Q: A lone glutamate sits among the many nonpolar residues of a site on this SDR family oxidoreductase. How does the 68-residue minibinder meet that surface?

Target: MKQQRSGKIINVASVAGYVPLFVVQPHYSAGKAAVISLTKTLALELASYGITVNAIAPGYIGTVNWDAYFQKQISDLKKKVPLGRIGTTEDCAKVIEFLATDLSDYLTGQTIKVDGGLLELNPSSASTGSYQV

Starting binder: PFVLEAKMFLREDFDPAEIVERYLEIAEEVFEAFGLDLELDEIEVEDDEEENKITITTTFSDSDEDDN

Here is the predicted structure of the unmutated complex.
């Protein structure tokens, strides 16, 4: 009988809206920061069990309910994303699978932004004044 | 409300209840340290044995201490 002390925990820090909320909604921004810290704390606490703990921080992710009502907003959001498109649930699922498998055995306490470059690589949004919400 | 979603892929030699309990205890401590006056409101646990996956969705609500 093999005794394995391995496991994978992935925290998902969901963006509540289809617009960046970090600036305007303090409870969401503080909650995101808390999830990042939680991920690190859990990683430390559970490392002796052989469990890794990581998180994903999604950017703009399209759902089935975006299309008819939010088409103009989707067009504006694409312009803020360096990869030029809204992410999909499959984009997130692929990263979750990476974090759930042995491909990520040496990664723990990390938060991976799944955002097409939105948060770190902003081609022009900071300089354009397109922060209308 | 704040919603924390965790996906857990644990080997069978772990007690899932023990890991979940420890997870939630640490989460509450971290949220309190960040000044998030959140109370644990609801825990939903989905155990997908076919995918060897446990999904925990935890809803935290604001503690309202403005009015006694």
């Amino acid at each position: 009988m093999k005794q394995q002390r391995s496991g994978k925990i992935i925290n998902v820090a969901s963006v509540a809206g289809y617009v960046p909320l970090f600036v305007v909604q303090p409870h969401y921004s503080a909650g995101k920061a808390a999830v990042i810290s939680l991920t690190k704390t859990l990683a430390l606490e559970l490392a002796s069990y052989g469990i890794t703990v990581n998180a994903i921080a999604p950017g703009y992710i399209g759902t089935v309910n975006w299309d008819a009502y939010f088409q103009k907003q989707i067009s504006d959001l694409k312009k803020k994303v360096p990869l030029g498109r809204i992410g999909t649930t499959e984009d997130c699922a692929k990263v979750i699978e990476f974090l759930a498998t042995d491909l990520s055995d040496y990664l723990t306490g990390q938060t991976i932004k799944v955002d097409g470059g939105l948060l770190e690589l902003n081609p022009s949004s900071a300089s354009t004044g397109s922060y209308q919400v | 409300p704040f919603v924390l979603e965790a996906k857990m892929f644990l080997r069978e030699d772990f007690d899932p209840a023990e890991i979940v309990e420890r997870y939630l205890e640490i989460a509450e401590e971290v949220f309190e340290a960040f000044g998030l006056d959140l109370e644990l409101d609801e825990i939903e646990v989905e155990d997908d044995e076919e995918e060897n996956k446990i999904t925990i969705t935890t809803t935290f609500s604001d503690s309202d201490e403005d009015d006694n």

A: Nothing here comes from an assay; structures and binding effects alike are predictions. The binder's first strand pairs with the target strand through backbone hydrogen bonds to K8, I10 and V12. Its first helix covers target L38, T41 and L42, and binder R22 forms a salt bridge with that glutamate, E45. Each candidate adds binder substitutions to the template, the best design so far.

Q: Does M8I+F14L sacrifice binding strength?

A: No, predicted strength improves, and this becomes the template. Binder I8 keeps methionine's contact with target I9, while the smaller loop residue L14 retains target Y49 and I51 but leaves R5. Isoleucine's preference for strands may help, though either substitution could be responsible.

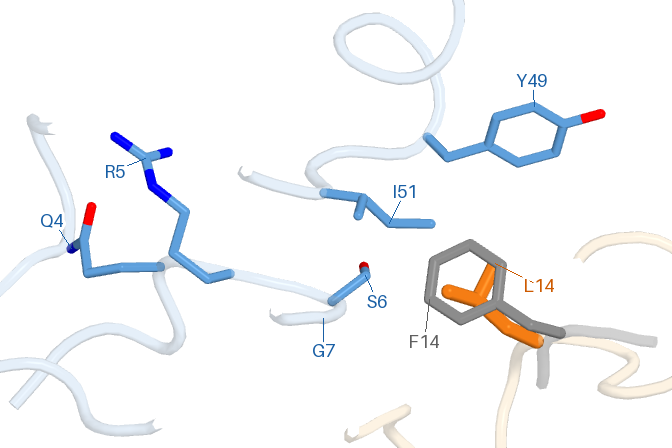
F14L near target R5, Y49 and I51, with the old side chain gray, the new one orange and target residues blue. Here and below, any dashes link polar atoms that lie close in one sampled model; a bond that most other predictions lack is treated as absent in the text.

Q: Does E5D+I8L+E18P enhance binding?

A: No, it reduces predicted binding. The substituted strand positions keep their contacts, but proline removes the helix's hydrogen bond and packing from E18 to target Y49. The binder's tip also loses target A13 and A16.

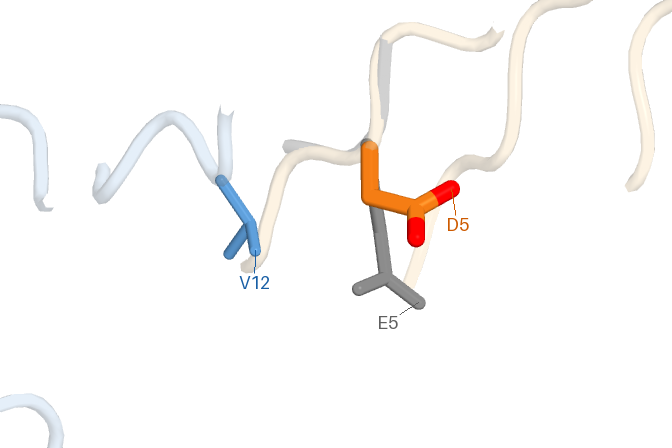
E5D beside target V12.

Q: Would the binder bind better or worse after F2Y+L4I+I8V?

A: Worse, by prediction. Binder position 2 trades target A13, L21 and V35 for Y28. Binder I4 picks up target V35 and V8 still meets target I9, but this perhaps cannot repay the packing lost near the tip.

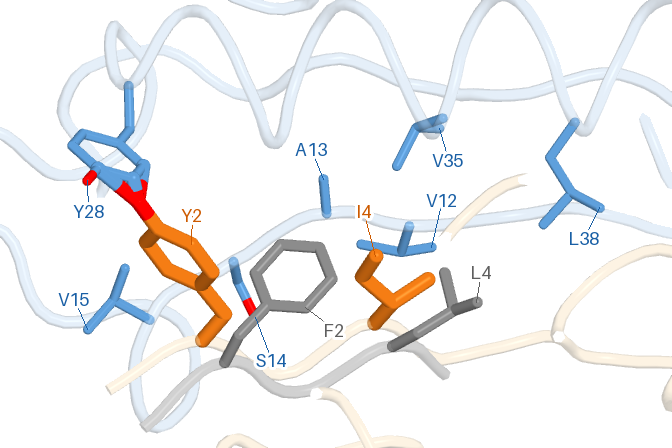
F2Y+L4I near target A13, Y28 and V35.

Q: Would K7Y+E18L+E65Y outcompete the template?

A: No, it is expected to lose. Binder Y7 keeps lysine's contacts with target I10 and I96, and loop position 65 stays off the interface. Leucine gives up E18's hydrogen bond and packing with target Y49, a plausible cost.

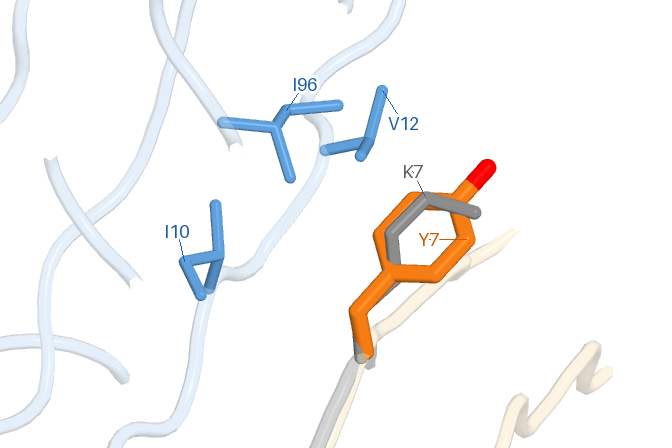
K7Y beside target I10, V12 and I96.

Q: Is K7W+F9S a stronger binder than the template?

A: No, it is modelled as far weaker. Both backbone bonds survive and tryptophan adds packing against target I10, but little serine loses F9's side-chain contacts with target K8, I10 and A100. That loss or tryptophan's bulk may contribute.

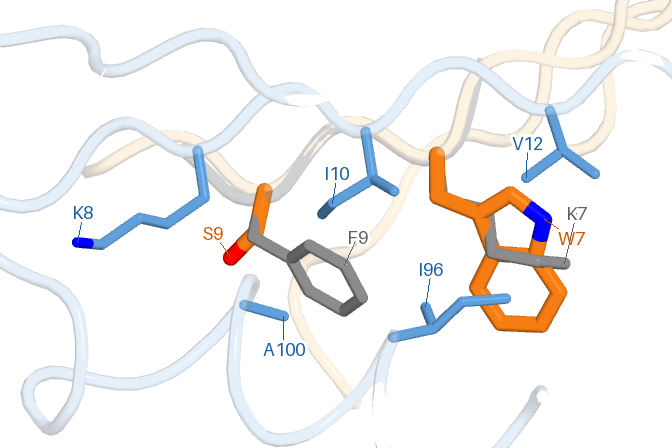
K7W+F9S near target K8, I10, I96 and A100.

Q: Is binding lower or higher after F9V+V30Y+E65S?

A: Lower, as computed. On the binder helix, Y30 keeps valine's contacts and adds hydrogen bonds to target S37. However, binder V9 retains only the backbone bond to target K8, shedding the ring's packing. Binder position 65 still makes no lasting contact.

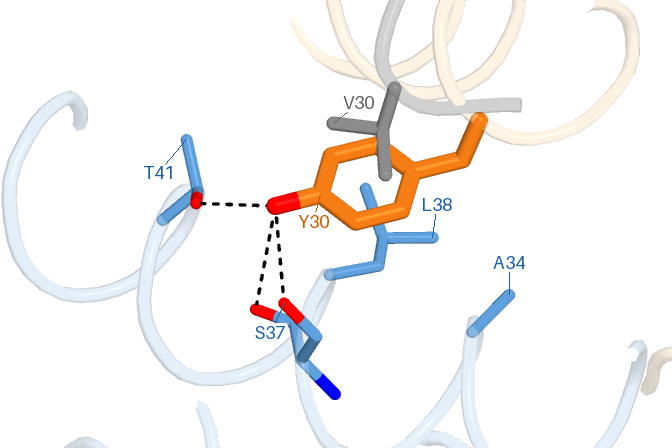
V30Y beside target S37, L38 and T41.

Q: Does K7Y+E18Q sacrifice binding strength?

A: Yes, predicted strength falls. Binder Y7 reaches target V12 as well as I96, but Q18 only grazes target Y49, and the tip loses its bond to target A16. A neutral amide seems a poor replacement for E18's carboxylate, though its effect is not isolated.

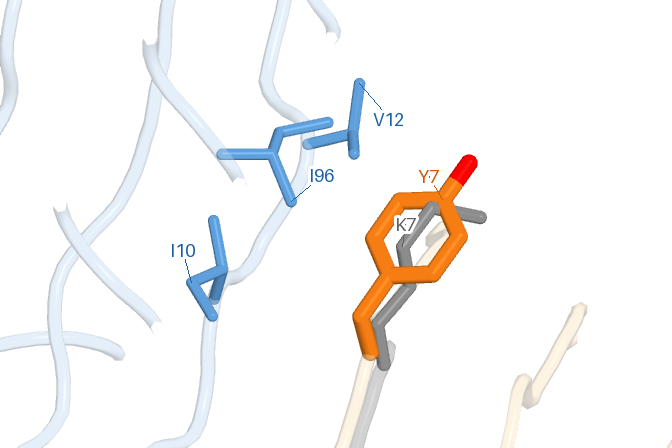
K7Y near target I10, V12 and I96.

Q: Does R22Y+I26R+A27I enhance binding?

A: No, it sharply reduces modelled binding. The salt bridge to target E45 moves from binder position 22 to 26, which loses target T41. Binder Y22 hydrogen-bonds to E45 and meets target L42 and L46, while I27 hardly reaches target L38, where alanine nestled. Charge and bulk may spoil the fit between the helices.

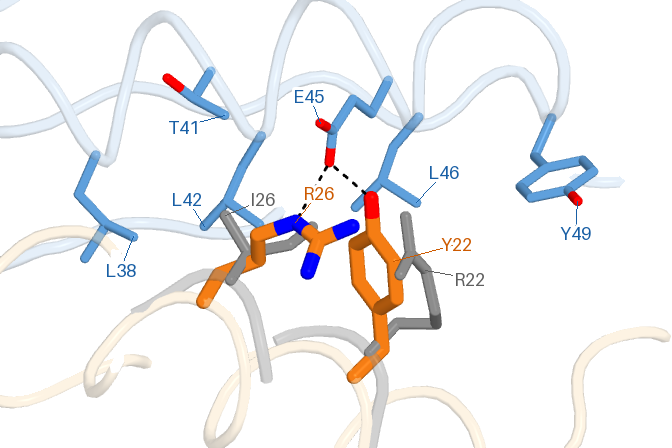
R22Y+I26R near target T41, L42, E45 and L46.

Q: Would binding be better or worse after K7G+I19L?

A: Much worse, the prediction says. Glycine keeps the backbone bond to target I10 but has no side chain for target I96, and its flexibility may loosen the strand. Binder L19 exchanges target Y49 for L46, and neighboring E18 loses its bond to Y49.

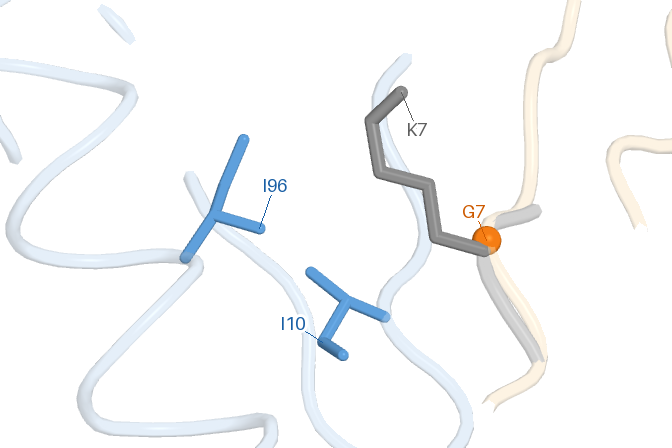
K7G beside target I10 and I96.

Q: Would F2W+A6N+E18R outcompete the template?

A: No, it is predicted to lose heavily. Binder W2 keeps target L21 but swaps A13 and V35 for Y28, and binder N6 gains a hydrogen bond to target N11. Reversing the charge at binder position 18 leaves only a glancing contact with target Y49, possibly outweighing the new bond.

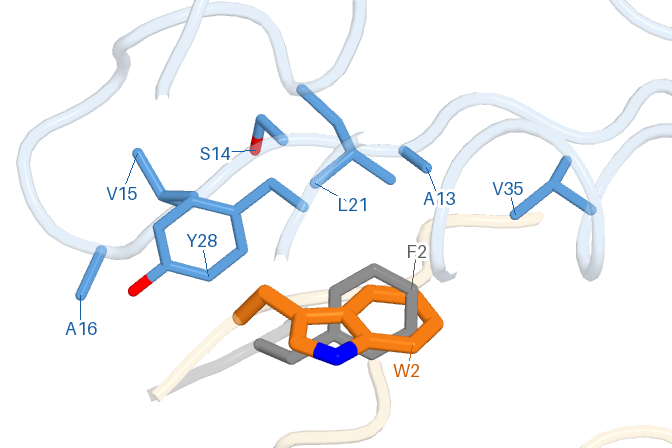
F2W among target A13, L21, Y28 and V35.

Q: Is Y23F+I26F+E65Q a stronger binder?

A: No, it is computed to be weaker. Without its hydroxyl, binder position 23 cannot hydrogen-bond to target N11, and its packing shrinks from target I9, N11 and L42 to L42 alone. That seems the likeliest cost, since binder F26 keeps isoleucine's partners and Q65 has none.

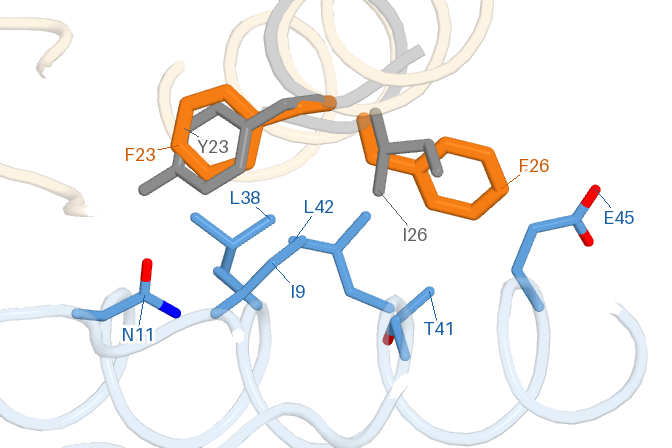
Y23F+I26F near target I9, N11, L42 and E45.

Q: Is binding lower or higher after F9Q+R22K+L36H?

A: Neither; it is predicted to be essentially the same, so the template stays. Binder Q9 loses the ring's packing, K22 trades the salt bridge for contact with target L46 and Y49, and binder H36 leaves target A30 and G31. Binder F2 and F34 gain some packing, but the contacts do not readily explain the tie.

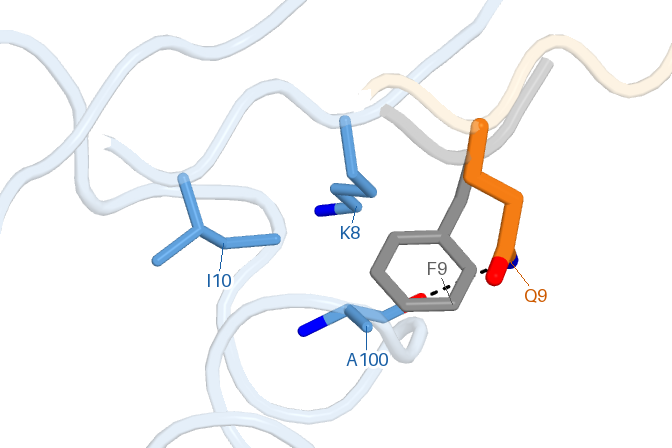
F9Q beside target K8, I10 and A100.

Q: Does E5L+I19W sacrifice binding strength?

A: Yes, predicted strength drops steeply. Binder L5 preserves the backbone bond to target V12. Tryptophan adds target L46 to isoleucine's partners, Y49 and I51, but binder E18 loses its bond to Y49 and binder K7 leaves target I96. The large ring may unsettle its surroundings.

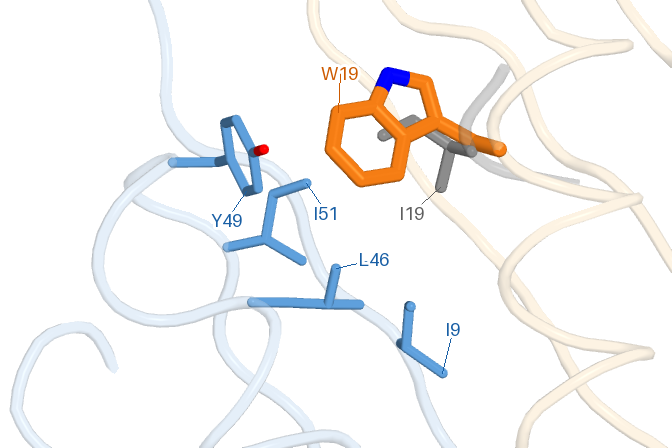
I19W among target L46, Y49 and I51.

Q: Does L10Y+E18Y enhance binding?

A: No, it greatly reduces expected binding. Binder Y10 abandons leucine's contact with target I51 and merely brushes target S6. Binder Y18 still rests against target Y49, but without the hydrogen bond. Neither ring appears to do the job of the side chain it replaces.

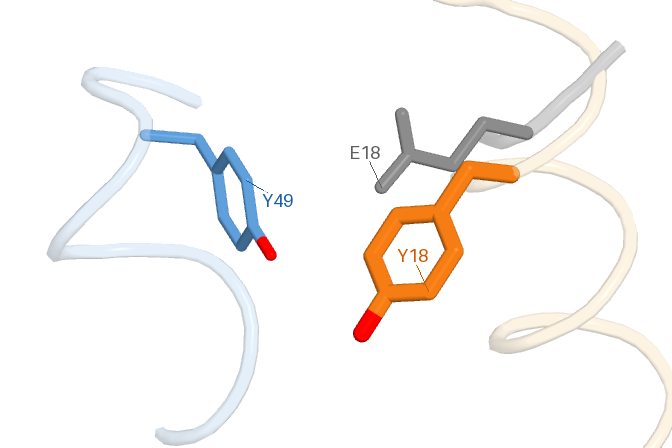
E18Y beside target Y49.

Q: Would the binder bind better or worse after F2E+E5L+K7F?

A: Better, by prediction, and this becomes the template. Binder F7 covers target V12 as well as I96, and L5 keeps its backbone bond. Binder E2 surrenders phenylalanine's packing, while binder L4 and F60 gain target V35 and G31, respectively. A nonpolar ring plausibly suits the V12 and I96 patch, but no single substitution can take the credit.

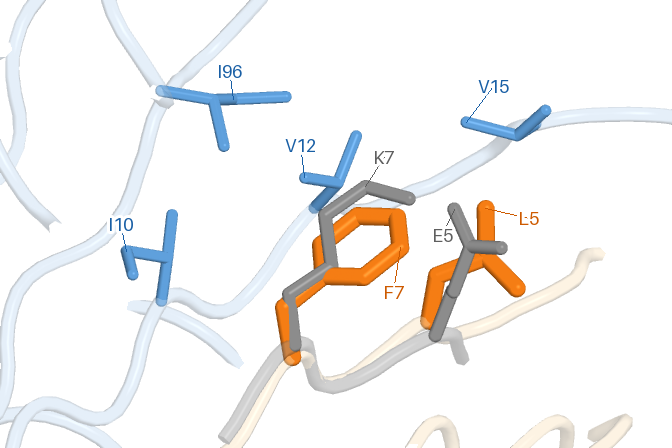
E5L+K7F near target I10, V12 and I96.

Q: Would F9Y+R11K outcompete this template?

A: No, it is expected to lose by a wide margin. Tyrosine keeps F9's contacts, while loop residue K11 replaces packing against target R5 and S6 with a backbone bond to S6. Farther away, binder V30 trades target S37 and T41 for A34, suggesting a shifted helix.

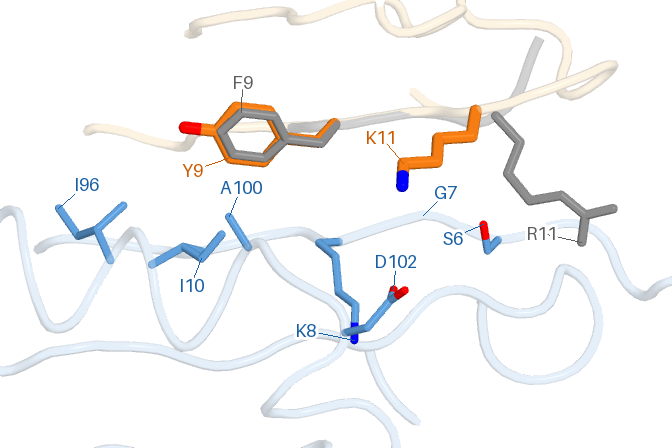
F9Y+R11K near target S6, K8, I10 and A100.

Q: Is F9Y+V20I+E29R a stronger binder than the template?

A: No, it is modelled as far weaker. Binder Y9 keeps its partners, I20 stays clear of the target, and R29 gains a salt bridge to target E45, so contacts do not explain the drop. F9Y is shared with the previous candidate, which casts suspicion on its hydroxyl without proving it responsible.

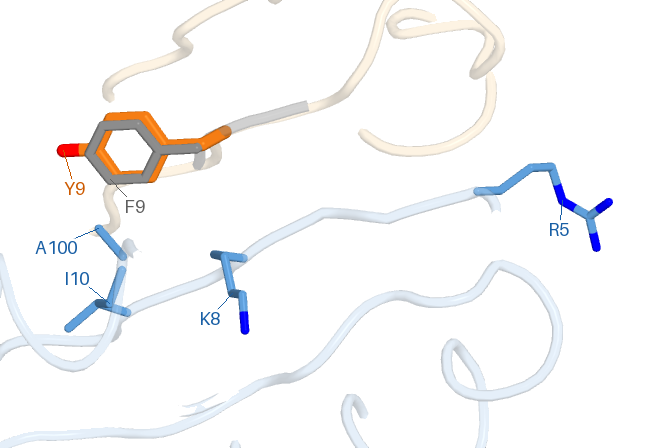
F9Y beside target K8, I10 and A100.

Q: Is binding lower or higher after L4F+E50M?

A: Lower, as predicted. Binder F4 adds target V12 and L38 to leucine's partners, N11 and V35, while the binder's loop residue M50 remains uninvolved. However, binder V3 loses its backbone bond to target S14, and binder F31 loses target L38. The larger ring may displace its neighbors.

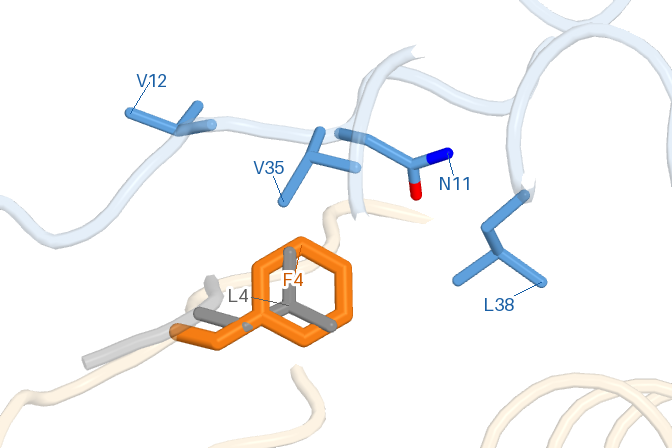
L4F among target N11, V12, V35 and L38.

Q: Which design is best overall?

A: The one carrying F2E+E5L+K7F+M8I+F14L. It is predicted to bind far better than the start, with a confidently modelled interface.

Final binder: PEVLLAFIFLREDLDPAEIVERYLEIAEEVFEAFGLDLELDEIEVEDDEEENKITITTTFSDSDEDDN

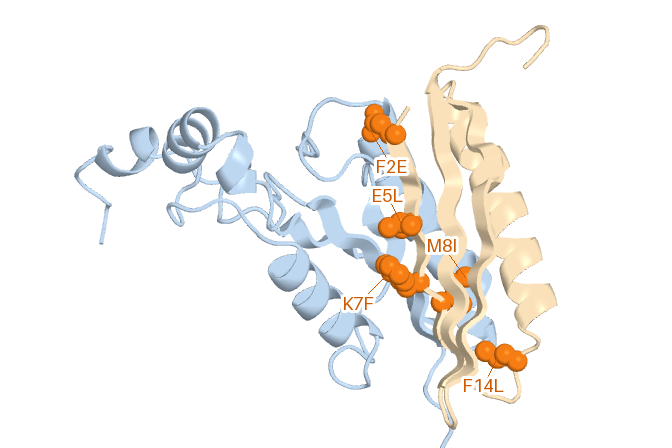
The final complex, with the target pale blue, the binder pale orange and side chains that differ from the start as orange spheres.

Q: What does this target want from a binder?

A: The predictions favor a strand whose positions 3, 5, 7 and 9 make backbone bonds to target S14, V12, I10 and K8. Its preferred side chains are nonpolar: binder L4 against target V35, F7 against V12 and I96, I8 against I9, F9 against I10 and A100, and L10 against I51.

On the binder helix, they favor nonpolar I19, I26, A27, V30, F31 and F34 along the target surface from A33 to I51. Polar groups have specific partners: binder E18 with target Y49, Y23 with N11, and R22 with E45, although one candidate loses that salt bridge and F9's packing at no net predicted cost.

They disfavor candidates that replace binder E18, remove Y23's hydroxyl, put glycine at 7 or tyrosine at 9, or enlarge positions 4, 10, 19 or 27. These substitutions all come in combinations, so each warning is an inference, but added contacts often fail to improve predicted binding when existing ones are disturbed.